Researcher: The target is an HTH merR-type domain-containing protein from Actinomycetes: MTTETLERDLTVSEVAEGAEVSISAVRFYEKHGLVSASRTSGNQRRFDRAAPCRIRVARVAQRIGMTVGEIRELLALLPEGEAPQPEHWVALYDAILDEGQRRVRILQRAMSDIMTGGKLCEVPVNDAEPTPRRVVPAR

The starting nanobody, numbered sequentially, is: QVQLQESGGGLVQPGGSLRLSCAASGFTSSIVLTRWYRQAPGEEREFVAFILISDGKTNYADSVKGRFTISRDNGKNTLYLQMNSLKPEDTAVYFCVAVTRLAQRSWGQGTQVTVSS

In silico complex, binder last:
Amino acid sequence: MTTETLERDLTVSEVAEGAEVSISAVRFYEKHGLVSASRTSGNQRRFDRAAPCRIRVARVAQRIGMTVGEIRELLALLPEGEAPQPEHWVALYDAILDEGQRRVRILQRAMSDIMTGGKLCEVPVNDAEPTPRRVVPAR
Amino acid sequence: QVQLQESGGGLVQPGGSLRLSCAASGFTSSIVLTRWYRQAPGEEREFVAFILISDGKTNYADSVKGRFTISRDNGKNTLYLQMNSLKPEDTAVYFCVAVTRLAQRSWGQGTQVTVSS
């Protein structure tokens, strides 16, 4: 069995660069438990080399609408303190793709409802009176 | 190259239990995780649970946590879903899915679970 212990040697800046996010985004993900840091004797954050990939996964999952809590549970499948194996990434990718495809189908249904008989709202038909402040988002 | 066959579905009263089985055959060494999904009439397929082959870690949909348990028998290439405290909203066709190292999915044909008084 080959199990690699992940060293915690990446700085916040290196994680941000590797994940292509701001430093504040890295801190957000740490605060919410999606990546973990230890502290050096100089009180500097250090992350393992899996941290950029964890953030990349989290960003994609957030973009399809998964909550931070859902993403945290999913990332908890990754081994602690060890390099993730390909099967761990396959499981994460599979779950994210599945949820994304489900949400696409839901959106397509909603758009179809607009086109075939459902209106999001109706505009009042009285020409002389102000329109209620209900607004349908424009695209 | 992976073939899956579900069994164990049926009619059960609310609060009851069922155990679903999914037997895998063919090129089973390529499987890295297995999942259960369900689909009620007129609804989208819904994730239920998965299990990793290598270390047995599991994940569950919020709607079934604490009530359903996914497991497998390594020696027989069989996946199980123990369903307890069943509710009418659990009524669906349940599918098992094998996911290979190349992220390819093989689906079973499904087994009907009906929770009704």

Modeller: All structures and outcomes here are computed, not measured, with each effect reflecting how a predicted interface is rated.

Researcher: The first step is T58S with R101S. The binder's Thr58 in CDR2 grazes target Leu77, and Arg101 in CDR3 grazes target Val90. Does the fit improve?

Modeller: No, predicted binding is essentially unchanged. Ser58 makes no steady contact and Ser101 still grazes Val90, so both positions seem peripheral. The start remains the working design.

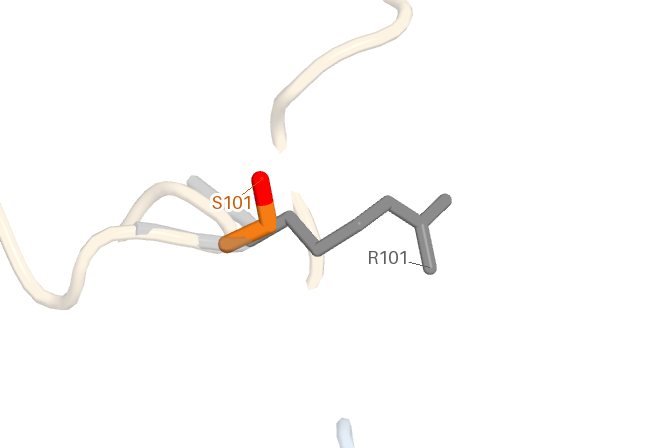
R101S, with no target residue near enough to draw; close-ups show old side chains gray, new ones orange and target residues blue. Throughout, dashed lines are the polar contacts of just the one model drawn; the text counts only contacts that most of the models share.

Researcher: Would L33D, N59M and V99F be preferred? Binder Leu33 in CDR1 rests on target Ala91, Asn59 brushes Glu73 and Leu77, and Val99 meets Asp94.

Modeller: No, the working design is predicted to bind far better. The variant cannot be placed reliably. Aspartate may suit this acidic surface poorly, but no mutation is isolated.

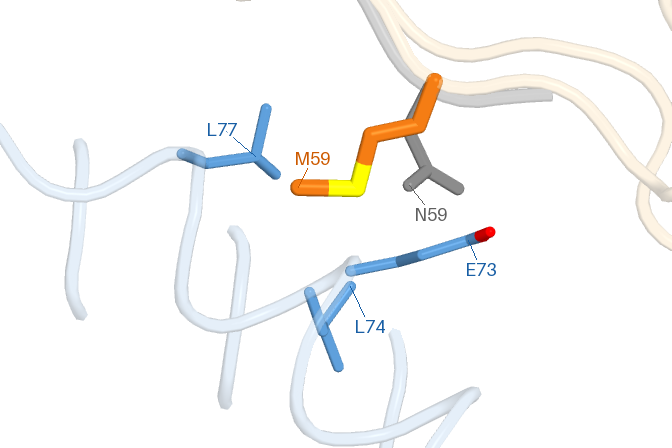
N59M, overlaid on the earlier pose, with target Glu73, Leu74 and Leu77.

Researcher: How does T100Y with R105N compare? Binder Thr100 skims target Val90, and binder Arg105 forms salt bridges with Asp94 and Asp98.

Modeller: It is predicted to bind worse, with an uncertain pose. Neutral asparagine cannot form salt bridges, though the bulky tyrosine could also contribute.

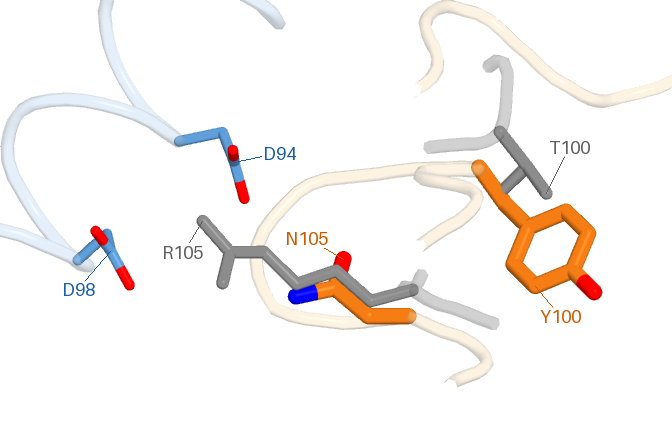
R105N and T100Y with target Asp94 and Asp98.

Researcher: What's the effect of R35Y, F50P and S54T? Binder Arg35 pairs with target Asp94, Phe50 lies against Leu77, and Ser54 grazes Glu87.

Modeller: Strongly negative in the prediction, leaving no dependable pose. Losing a charge pair and putting proline into a strand are both plausible causes.

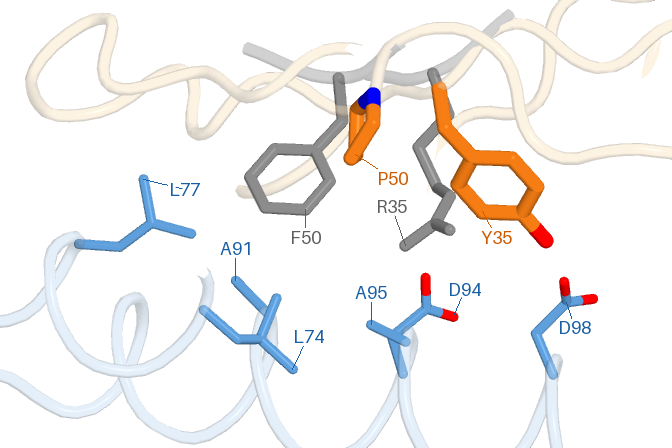
R35Y and F50P, overlaid on the earlier pose, near target Leu77, Ala91 and Asp94.

Researcher: Where does L33N with D55L rank? Binder Leu33 contacts target Ala91, and Asp55 hydrogen-bonds to His88.

Modeller: Far below the working design in predicted binding, with no settled placement. A nonpolar contact turns polar and a hydrogen-bonding side chain turns nonpolar; either could matter.

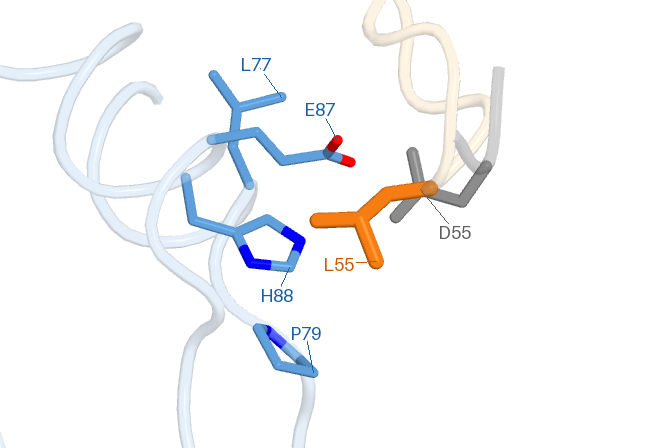
D55L, overlaid on the earlier pose, near target Glu87 and His88.

Researcher: Does R105H alone improve on the binder arginine's bridges to target Asp94 and Asp98?

Modeller: No, predicted binding worsens and the pose becomes doubtful. Histidine is shorter and mostly uncharged, so in this background it probably cannot replace those bridges.

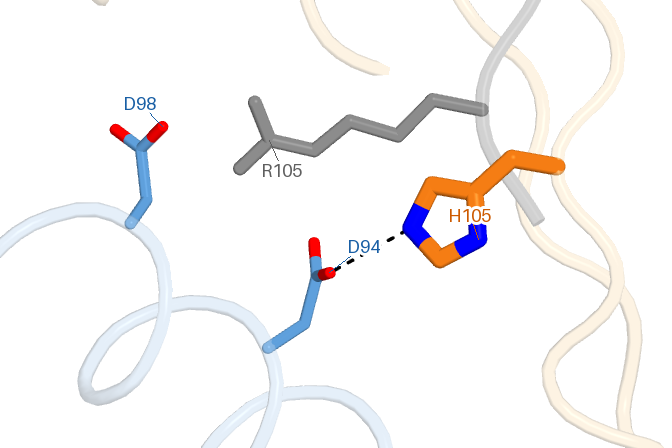
R105H with target Asp94 and Asp98.

Researcher: Would F50V, L52W and R105Y be preferred? Binder Phe50 covers target Leu77, Leu52 lightly touches Glu87, His88 and Ala91, and Arg105 bridges the two aspartates.

Modeller: No, the prediction heavily favors the working design and finds no convincing arrangement for the variant. Reduced packing at 50, crowding at 52 and lost charge could each contribute.

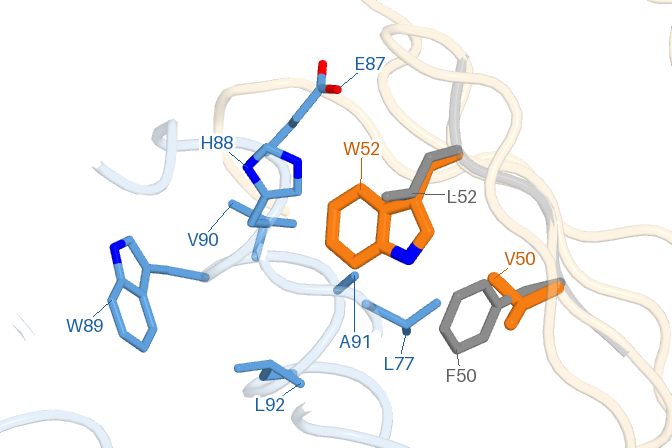
L52W and F50V, overlaid on the earlier pose, near target Leu77, Glu87, His88 and Ala91.

Researcher: How does L52M compare, given binder Leu52's light touch on target Glu87, His88 and Ala91?

Modeller: It is expected to bind comparably. Flexible Met52 sits more snugly against all three, but that brings no clear gain, so Leu52 stays.

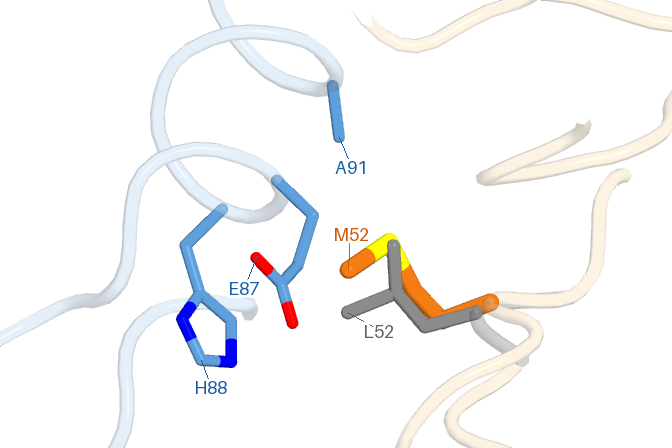
L52M with target Glu87, His88 and Ala91.

Researcher: What's the effect of R35L with D55Q? Binder Arg35 pairs with target Asp94, and Asp55 with His88.

Modeller: Strongly negative, as modelled, with no trustworthy pose. Leucine cannot form the salt bridge, and glutamine changes both reach and charge at 55. Their shares cannot be separated.

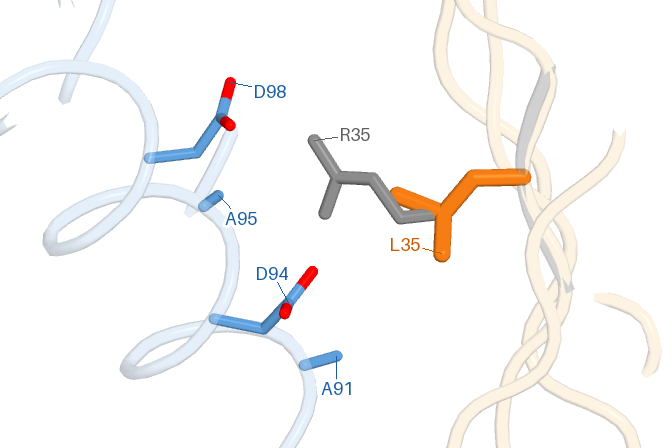
R35L, overlaid on the earlier pose, near target Asp94 and Asp98.

Researcher: Where does F50D rank, replacing the binder's ring against target Leu77?

Modeller: Far below the working design in predicted binding, and its placement is unresolved. Leu77 likely needs a nonpolar partner, and burying a carboxylate against it would be costly.

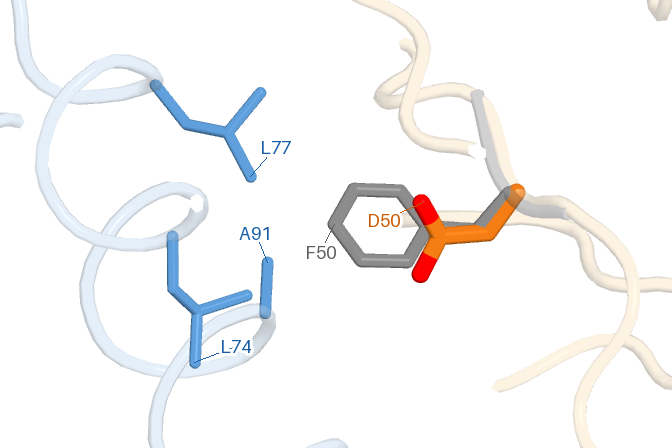
F50D, overlaid on the earlier pose, with target Leu74, Leu77 and Ala91.

Researcher: Does K57W improve the fit? Binder Lys57 lies along target Leu77 and hydrogen-bonds to the backbone of Leu77 and Leu78.

Modeller: No, computed binding worsens, without a reliable pose. Rigid tryptophan probably cannot reach those loop carbonyls as a flexible, positive side chain can.

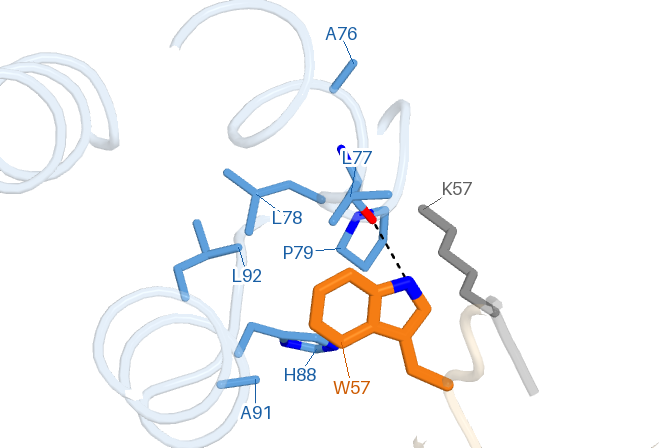
K57W near target Ala76, Leu77, Leu78 and Pro79.

Researcher: Would L52Y be preferred, where binder Leu52 skims target Glu87, His88 and Ala91?

Modeller: No, the working design is expected to bind better, and the variant's pose is uncertain. Since methionine is tolerated, the space may accept a slender chain more readily than a ring.

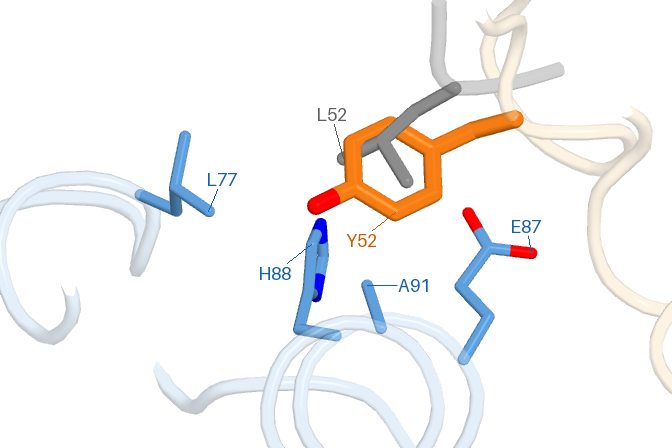
L52Y with target Leu77, Glu87, His88 and Ala91.

Researcher: How does F50M with T58F compare? Binder Phe50 presses on target Leu77, which Thr58 only brushes.

Modeller: It is predicted to bind better and becomes the working design. Met50 keeps the Leu77 contact, while Phe58 has no steady partner. Binder Ala103 now meets target Tyr93, and Lys57 loses its bond to the Leu77 backbone. Methionine may let the binder settle differently, but neither mutation can be credited alone.

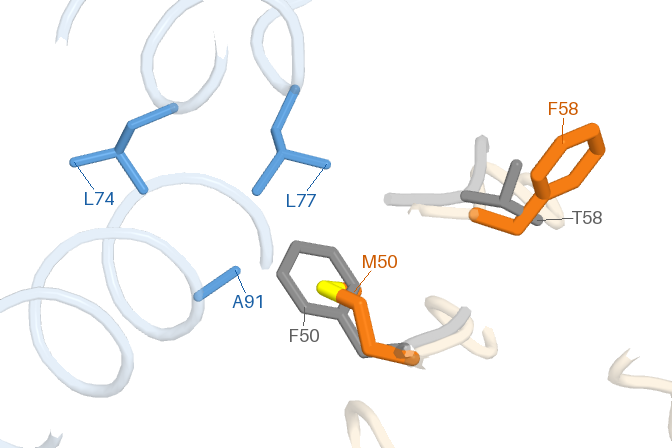
F50M and T58F with target Leu74, Leu77 and Ala91.

Researcher: What's the effect of R35K, at the binder's salt bridge to target Asp94?

Modeller: Positive in the prediction, so it carries forward. Lys35 keeps the bridge. The contacts don't explain the gain, though a slimmer positive side chain may fit more easily.

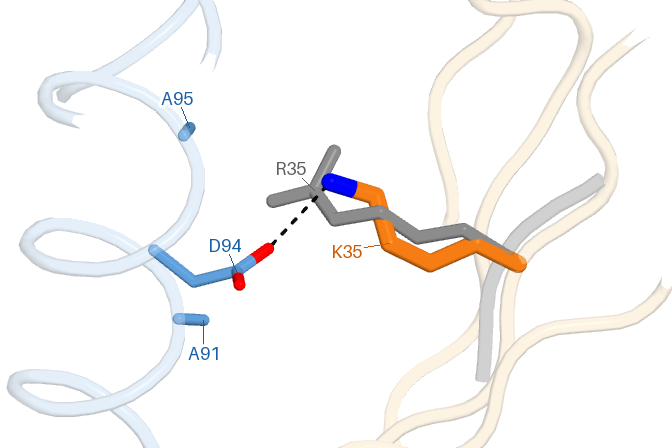
R35K with target Ala91, Asp94 and Ala95.

Researcher: Where does L52D with R105H rank? Binder Leu52 now grazes target Leu77, Glu87, His88 and Ala91. Arg105 bridges Asp94 and Asp98, also packing against the latter.

Modeller: Far below the working design in predicted binding, with no credible pose. Asp52 would put negative charge near Glu87 just as the bridges from 105 disappear; both may count.

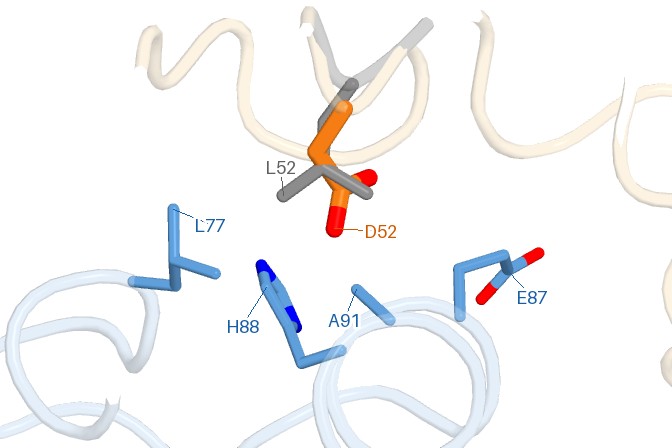
L52D, overlaid on the earlier pose, with target Leu77, Glu87, His88 and Ala91.

Researcher: Do L33F, K57R and R105H improve the fit? Binder Leu33 now contacts target Val90 and Ala91. Lys57 rests on Leu77 and bonds to the Ala76 backbone, and Arg105 bridges both aspartates.

Modeller: Yes, predicted binding improves, making this the working design. Phe33 extends its packing to Asp94. Arg57 keeps the backbone bond and spreads across Leu77, Leu78 and Pro79, while His105 hydrogen-bonds to Asp94. Binder Val32 loses target Val90, Val99 loses Asp94, and Glu44 loses a bridge to Arg109. R105H alone was unfavorable earlier, so broader packing at 33 and 57 may compensate, or the changed background may suit histidine.

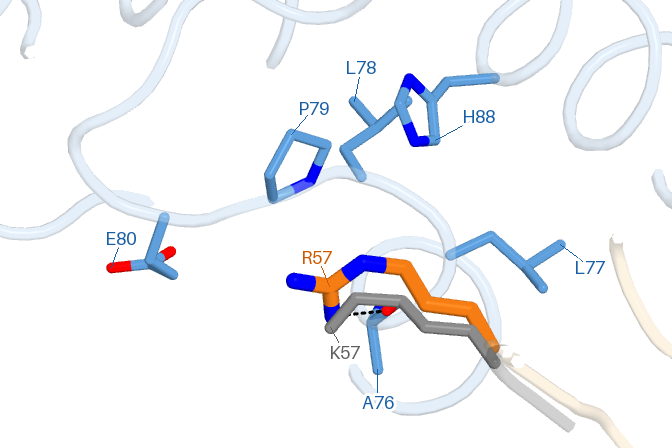
K57R near target Ala76, Leu77, Leu78 and Pro79.

Researcher: Would K35N, D55T and N59L be preferred? Binder Lys35 pairs with target Asp94, Asp55 bonds to His88, and Asn59 brushes Leu74 and Leu77.

Modeller: No, the working design is predicted to bind far better, and the variant has no dependable placement. Removing the charges at 35 and 55 is a plausible cause, though Leu59 may contribute.

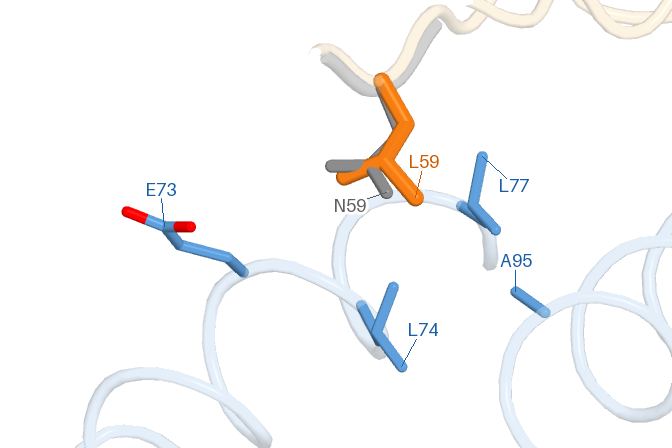
N59L, overlaid on the earlier pose, near target Glu73, Leu74 and Leu77.

Researcher: Which design comes out best?

Modeller: The one carrying L33F, R35K, F50M, K57R, T58F and R105H. It ranks far above the start in predicted binding, with a moderately confident interface: QVQLQESGGGLVQPGGSLRLSCAASGFTSSIVFTKWYRQAPGEEREFVAMILISDGRFNYADSVKGRFTISRDNGKNTLYLQMNSLKPEDTAVYFCVAVTRLAQHSWGQGTQVTVSS

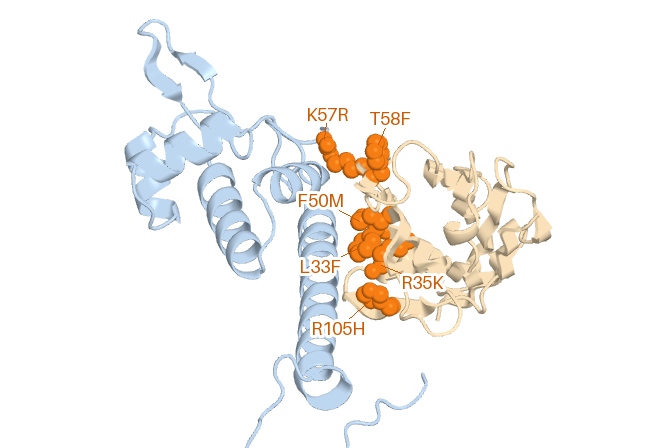
The final complex, target pale blue and binder pale orange, with side chains that differ from the start as orange spheres.

Researcher: What does this target want from a binder?

Modeller: The predictions favor positive and hydrogen-bonding groups facing its helical aspartates: lysine at binder position 35 and a donor at 105 for Asp94, and Tyr37 for Asp98. They favor nonpolar packing alongside, with Phe33 over Val90 and Ala91, Met50 on Leu77, and leucine or methionine at 52. A long, positive residue at 57 suits the backbone from Ala76 into the loop.

Binder Asp55 bonds to His88, and every variant replacing it fares far worse, though always with other mutations. Framework Glu44 and Lys65 pair with target Arg105 and Glu73, but like Tyr37 they are never varied.

The predictions argue against aspartate at 50, tyrosine at 52 and tryptophan at 57. On evidence from combined mutations only, they also disfavor small polar residues at 33, aspartate at 52 and losing the positive charge at 35.